The target is a spore coat protein from Paenibacillus, or possibly one domain of it. Its binding site spans helices, strands and loops, mixing hydrophobic patches with lysines, arginines and histidines.

Target sequence: MSICHLSGLVGKLVRVNRGGPESSEGLVLVAKGDYIVVYVKHEGVVYYNLEHIKSITLLKKPFKHLNKHGHHREILWKHNKPHSFLEALRSKKNRLIKINRGGPDSITGVLTSVHRDHIKLIDKEEPVIIFTHHIKSFTPSLRLVNQLRTVQKAEKNDKK

The starting binder is a 64-residue miniprotein with two helices: SVEERLKKVEKLEKYLEEKLKEKAPKFSPKMVKVVEGTINDIIEHLYFSVLMEEEEEEEEEEKQ

Co-folded model of the target and the binder:
Amino acid sequence: MSICHLSGLVGKLVRVNRGGPESSEGLVLVAKGDYIVVYVKHEGVVYYNLEHIKSITLLKKPFKHLNKHGHHREILWKHNKPHSFLEALRSKKNRLIKINRGGPDSITGVLTSVHRDHIKLIDKEEPVIIFTHHIKSFTPSLRLVNQLRTVQKAEKNDKK
Amino acid sequence: SVEERLKKVEKLEKYLEEKLKEKAPKFSPKMVKVVEGTINDIIEHLYFSVLMEEEEEEEEEEKQ
């Protein structure tokens, strides 16, 4: 029996933590063994490393519309099924992502490599190494045009 | 309505997939994968933003 399997939270409105930069409220879209994915209103989809979540509070308001539109949700959810937080990061390789939500640990850059104990980003042409045990969350960029230009620039730098 | 907004999201998905097919010969395989993944994330975001807006609208109507 694993207490890290939080699949019963999928479709629930929750509060992640009770303060601090990783704190949020939103709808749980995915729950895997070591991470959850939460849709946060006005911020979008946040991938949370469960190792760094301090608490999850189930909000009293149920999300009524998930069952009403469940087949649409399931179709979208199928496109995002990595089994671990590290594989979820790996699925965003070459994407512009925000590592951690705020405070001094927050870094936005193009994800160029993912290893078990560290990742590498390019932030304003500077390579950054982030140790994976310090990664609390990540948020992929949705801005397609800027992302294409950023990825092309990162490909150019990789070849050098 | 919600159904109309969800249909707009589905139409946008189809449009973006068709545009990716048109531009794919000009992109590296790595770039195609990045654009495809970005499209999927955009569509996921839009569907859940529509559903969250419907939840708020219904709560306001129930209070009135």

All structures and effects here come from computation, with no experiment behind them. Each candidate adds mutations to the best binder so far, called the reference, and only improvements carry forward.

Methionine in place of Ile42, on the binder's second helix, is predicted to be harmless. Either hydrophobic side chain rests against target Leu142, and the reference keeps isoleucine.

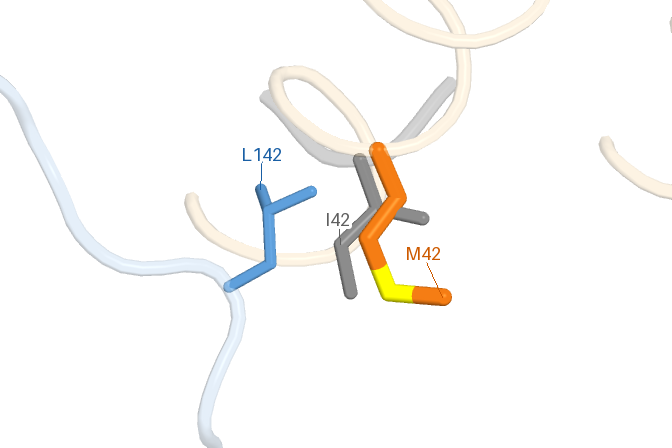
Methionine in place of Ile42 beside target Leu142, with the old side chain gray, the new one orange and target residues blue. Dashes in these pictures mark polar contacts in a single prediction; only those that persist from model to model count as bonds in the text.

Aspartate in place of Glu10, with tyrosine in place of Met52, is predicted to improve binding. On the first helix, Asp10 gains a salt bridge to target Arg73. On the second, Tyr52 keeps methionine's contacts with target Leu13, Tyr39 and Phe63 and adds Lys41. Either mutation could be responsible, and both enter the reference.

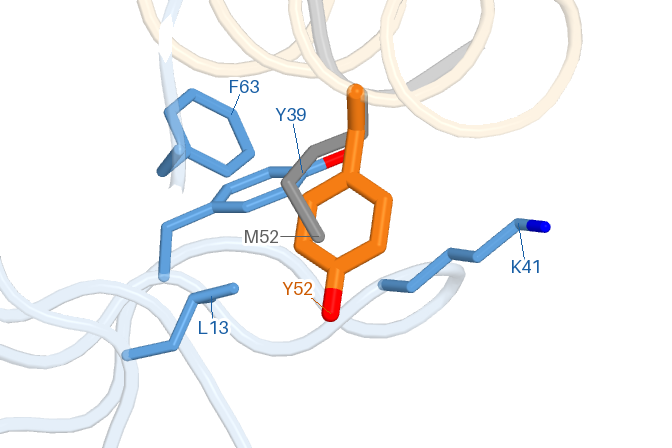
Tyrosine in place of Met52, with target Leu13, Tyr39, Lys41 and Phe63.

Asparagine in place of His45 leaves predicted binding about level. The smaller polar side chain still touches target Leu142, suggesting that this contact needs no ring.

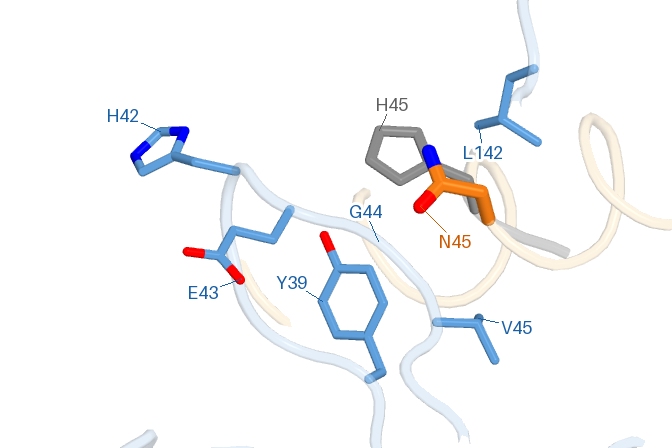
Asparagine in place of His45, with target Tyr39, Val45 and Leu142.

A candidate with phenylalanine in place of Leu6, asparagine in place of Thr38 and aspartate in place of Glu56 is far less likely to bind, by the model. Asn38 loses threonine's hydrogen bonds to target Arg95 and Gln147, while binder Glu44 loses its salt bridge to target Lys81. These losses may matter most, since Phe6 still meets target His69 and Asp56 still pairs with target Lys41.

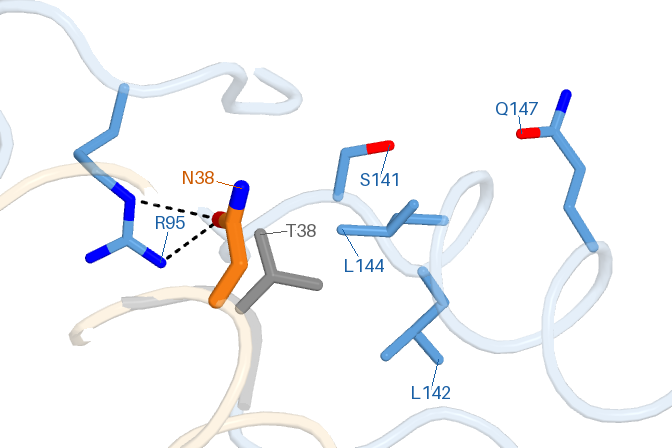
Asparagine in place of Thr38, with target Arg95, Leu144 and Gln147.

Tryptophan in place of Phe48, lysine in place of Ser49 and methionine in place of Glu55 are together expected to help. The larger ring stays on target Leu27, Leu29 and Tyr39, exchanging Leu66 and Trp77 for His72, Ile75 and Leu76. Met55 gives up hydrogen bonds to the target backbone but lies against target Leu13 and Phe63. Lys49, like serine, only grazes target Tyr39. Better hydrophobic packing is a plausible explanation, and all three join the reference.

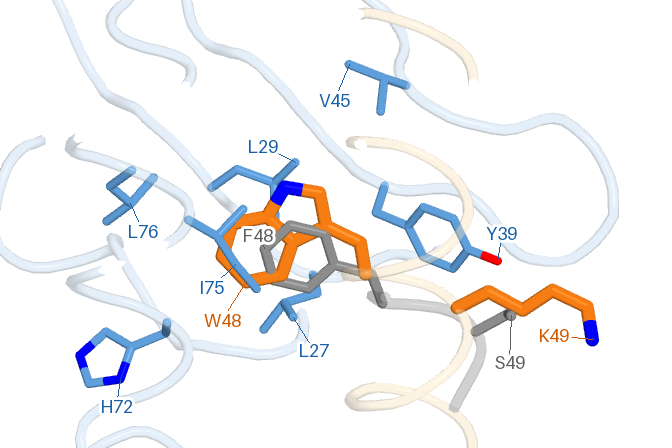
Tryptophan in place of Phe48 and lysine in place of Ser49, with target Leu27, Leu29 and Tyr39.

With threonine in place of Leu6 and serine in place of Tyr52, predicted binding is much weaker. Position 6 still touches target His71, but Ser52 retains only target Tyr39, losing Leu13, Leu27 and Lys41. Uncovering that patch is the likelier cause.

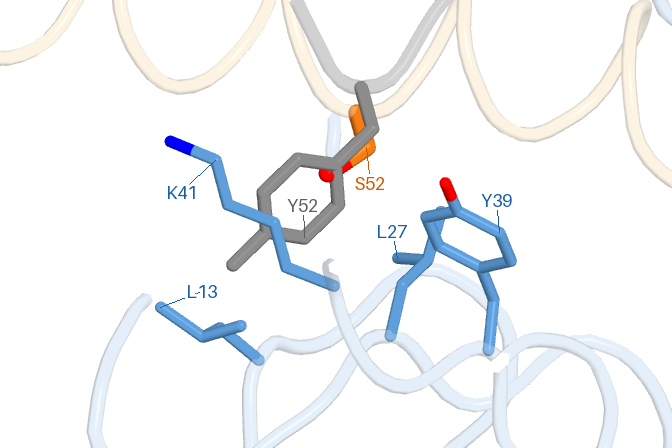
Serine in place of Tyr52, with target Leu13, Leu27, Tyr39 and Lys41.

Histidine in place of Glu44, alongside tyrosine in place of Glu59, is predicted to be very harmful. Glu44 touches target His79 and pairs with Lys81, whereas histidine lacks the negative charge and meets target Leu29 instead. Position 59 has only faint contacts to lose, so suspicion falls on the broken salt bridge.

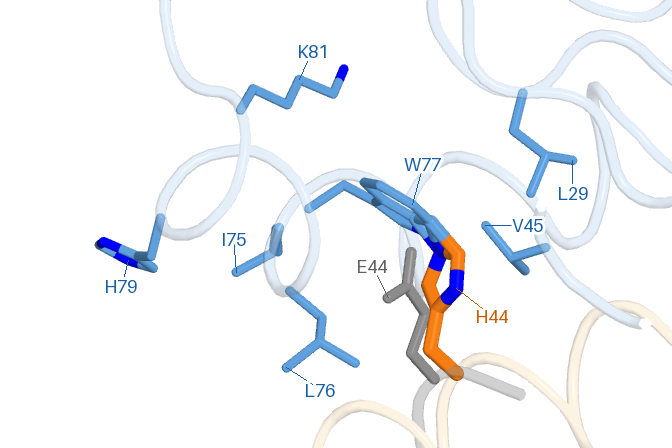
Histidine in place of Glu44, with target Leu29, His79 and Lys81.

Valine in place of Lys49 and tryptophan in place of Met55 are expected to hurt. Val49 settles against target Tyr39, while Trp55 keeps target Leu13 and Phe63, adds Lys61 and hydrogen-bonds to the Pro62 backbone. These added contacts do not explain the decline.

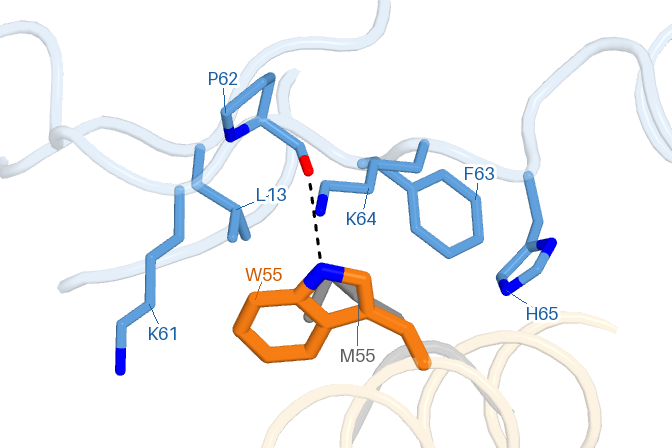
Tryptophan in place of Met55, with target Leu13, Lys61, Pro62 and Phe63.

Combining tryptophan in place of Glu13, isoleucine in place of Ser28 and isoleucine in place of His45 is predicted to impair binding greatly. Position 13 loses a salt bridge to target Lys78, and loop position 28 loses a hydrogen bond to target Glu155. Ile45 extends beyond target Leu142 to Tyr39, Gly44 and Val45, but binder Trp48 loses hold of that tyrosine. The blame cannot be separated.

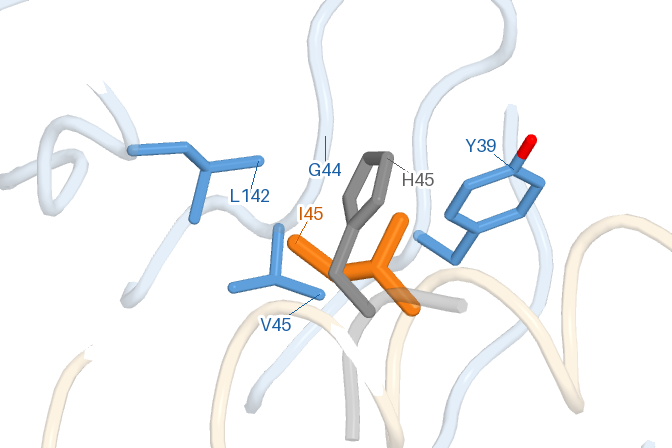
Isoleucine in place of His45, with target Tyr39, Gly44, Val45 and Leu142.

Valine in place of Thr38 makes little difference to predicted binding. It cannot form threonine's hydrogen bonds to target Arg95 and Gln147, yet fits against both, as well as Leu142 and Leu144. Their shared branched shape may matter more than the hydroxyl.

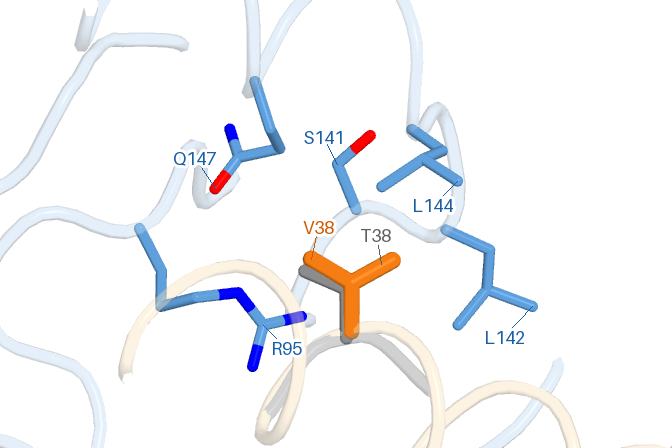
Valine in place of Thr38, with target Arg95, Leu142, Leu144 and Gln147.

Given isoleucine in place of Glu13 and histidine in place of Lys49, the binder is less likely to bind, by the model. Position 49 still only brushes target Tyr39. Position 13 again loses its salt bridge to target Lys78, which suggests the acid is useful.

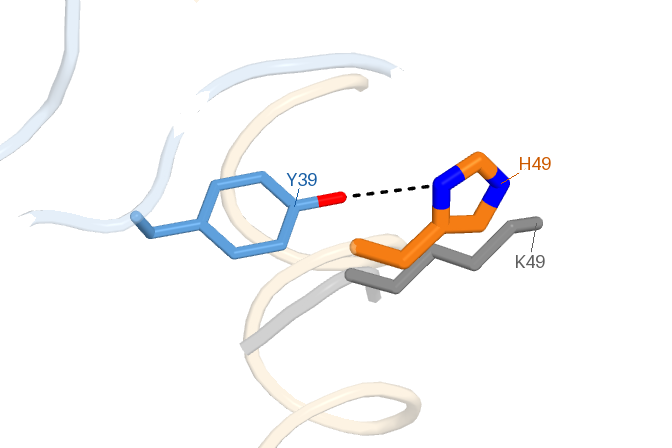
Histidine in place of Lys49, with target Tyr39.

Proline in place of Glu59 is predicted to be harmless. A glancing approach to target Lys61 and Pro62 becomes firmer contact with Pro62. Proline usually disrupts helices, but may be tolerated this near the binder's end.

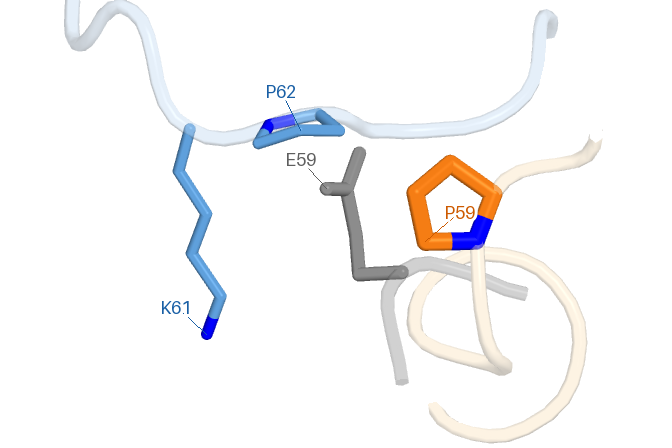
Proline in place of Glu59, with target Lys61 and Pro62.

Glutamine in place of Met31, asparagine in place of His45 and methionine in place of Tyr52 leave predicted binding essentially unchanged. Gln31 keeps target Leu148 but releases Val151 and Gln152, and Asn45 gains a hydrogen bond to the backbone of target Val45. Met52 trades target Leu13 and Lys41 for Gly26. Gains and losses may cancel.

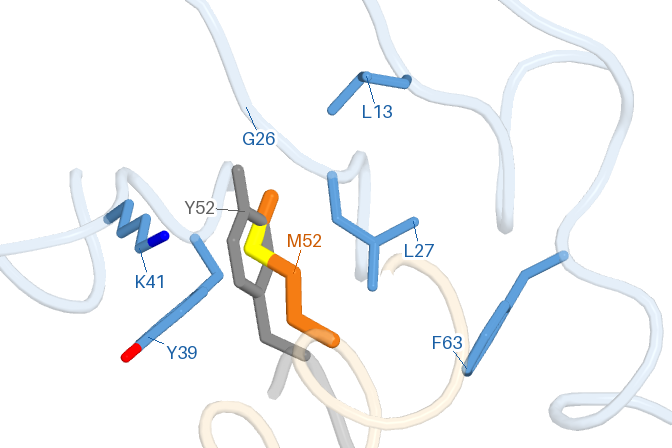
Methionine in place of Tyr52, with target Leu13, Gly26, Leu27 and Tyr39.

Aspartate in place of Glu44 is expected to hurt badly. It keeps the charge and hydrogen-bonds to target His79, but the salt bridge to target Lys81 disappears. Aspartate is one carbon shorter, so reach appears to matter as well as charge.

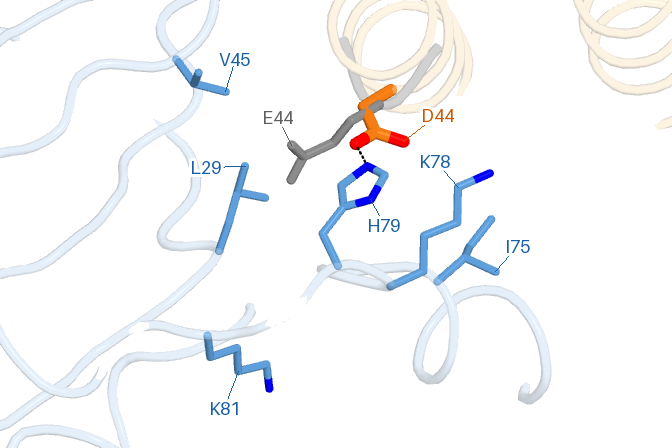
Aspartate in place of Glu44, with target His79 and Lys81.

With arginine in place of Lys30, tryptophan in place of Met31 and isoleucine in place of Lys49, predicted binding is far weaker. Arg30 adds a salt bridge to target Asp158, and Ile49 sits more firmly on target Tyr39. Trp31 keeps target Leu148 but loses Val151 and Gln152. Glutamine loses those too in a harmless combination, so contacts alone do not explain this result.

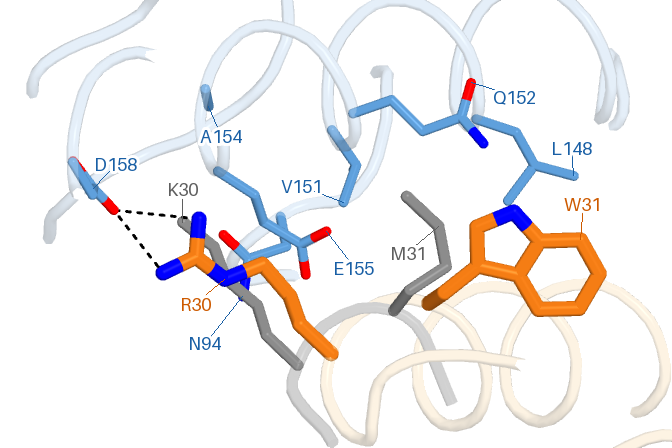
Arginine in place of Lys30 and tryptophan in place of Met31, with target Leu148, Val151 and Asp158.

Valine in place of Gly37, methionine in place of Glu44 and tryptophan in place of Glu59 are predicted to impair binding severely. Position 37 loses its backbone hydrogen bond to target Arg95, and uncharged Met44 cannot pair with target Lys81. New packing, by Met44 on target Ile75 and Leu76 and by Trp59 on target Lys60 and Lys61, apparently cannot compensate.

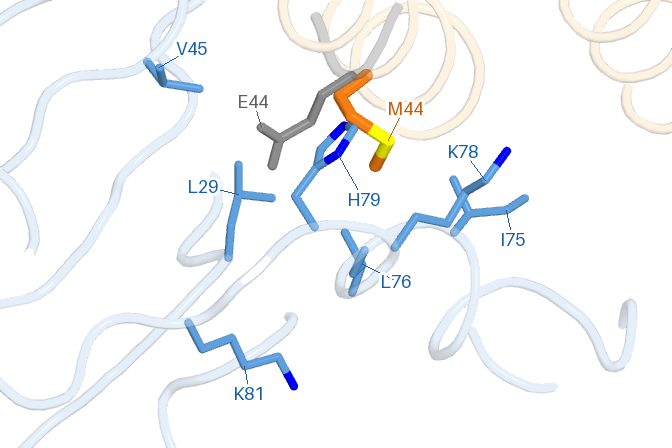
Methionine in place of Glu44, with target Ile75, Leu76, His79 and Lys81.

A candidate carrying tyrosine in place of Asp41, aspartate in place of Glu44 and arginine in place of Glu56 is much less likely to bind, by the model. Tyr41 hydrogen-bonds to the target backbone at Val45 and Pro140, but sacrifices salt bridges to Lys92 and Arg95. Arg56 puts a positive charge where glutamate paired with target Lys41. Asp44 again misses target Lys81 and could account for the drop by itself.

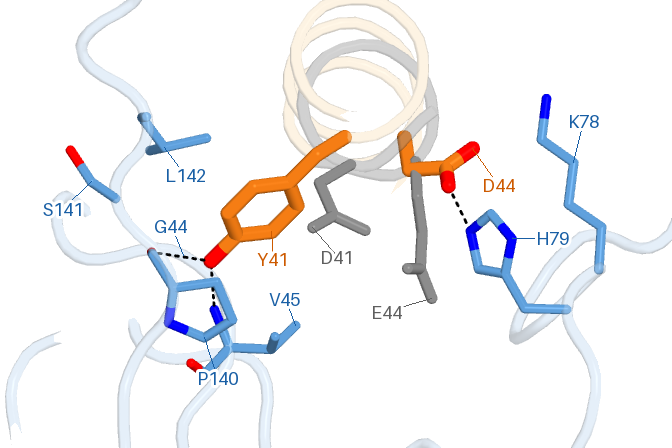
Tyrosine in place of Asp41 and aspartate in place of Glu44, with target Val45, His79 and Pro140.

Glutamine in place of Met31, on its own, is predicted to be helpful and joins the reference. It only skims target Leu148, Val151 and Gln152, where methionine sits snugly. The binder shifts, and its Asp10 and Glu13 both pair with target Arg73, with Glu13 leaving target Lys78. The benefit may come from this repositioning.

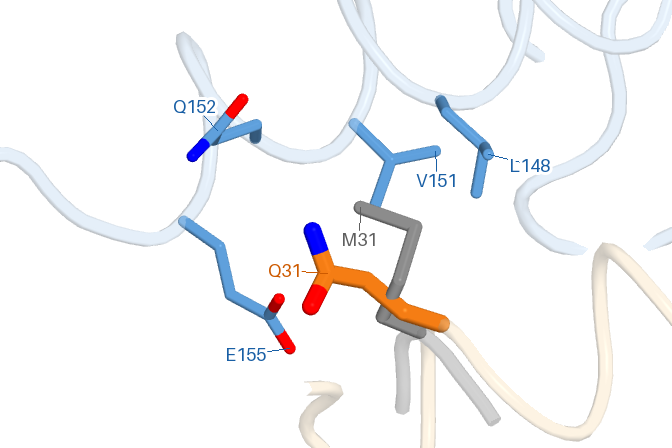
Glutamine in place of Met31, with target Leu148, Val151 and Gln152.

Arginine in place of Lys49, plus phenylalanine in place of Tyr52, is expected to hurt considerably. Position 49 loosens its contact with target Tyr39, Phe52 loses target Leu27, and binder Tyr47 parts from target Arg73 and Glu74. The missing hydroxyl or the bulkier arginine could be responsible.

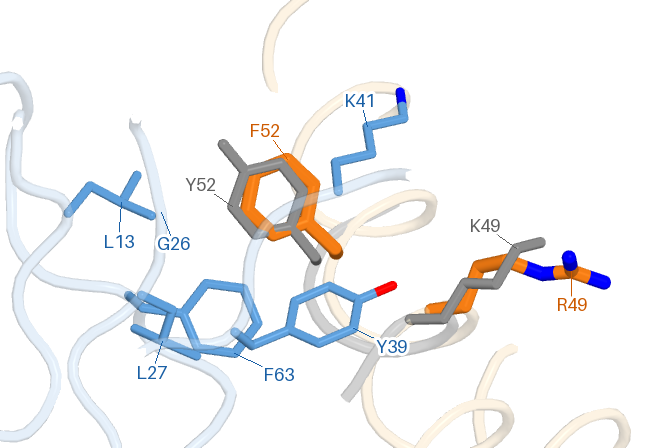
Phenylalanine in place of Tyr52 and arginine in place of Lys49, with target Leu27, Tyr39 and Lys41.

The best design carries Asp10, Gln31, Trp48, Lys49, Tyr52 and Met55. Its interface is modelled with confidence, and its predicted binding is much stronger than that of the starting binder.

Final sequence: SVEERLKKVDKLEKYLEEKLKEKAPKFSPKQVKVVEGTINDIIEHLYWKVLYEEMEEEEEEEKQ

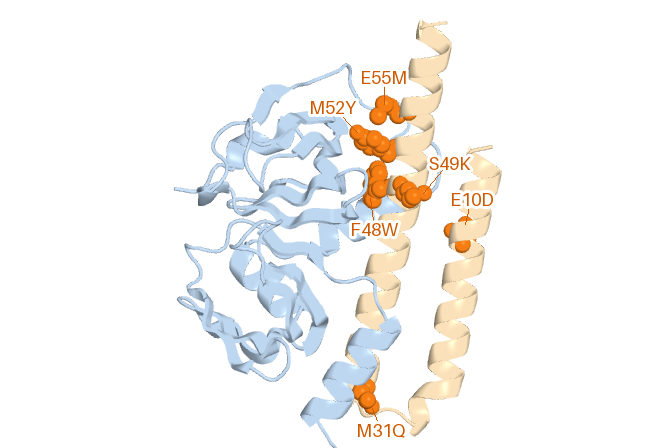
The final complex, with the target pale blue, the binder pale orange and mutated side chains as orange spheres.

For this target, the predictions favor a helix that combines large hydrophobic side chains with well-placed acids. Binder Trp48, Tyr52 and Met55 cover the patch formed by target Leu13, Leu27, Leu29, Tyr39 and Phe63, although none is tested alone. The clearest requirement is glutamate at binder position 44, long enough to reach target Lys81. Other binder acids complement the site's positive charges: Asp41 meets target Lys92 and Arg95, Glu56 meets target Lys41, and Asp10 and Glu13 meet target Arg73.

Elsewhere on the binder, the predictions favor glutamine over methionine at 31, accept threonine or valine at 38, and tolerate some variation at 42, 45 and 59. They argue against shortening or neutralizing Glu44 and, less directly, against shrinking Tyr52 to serine or trading salt bridges for hydrophobic bulk.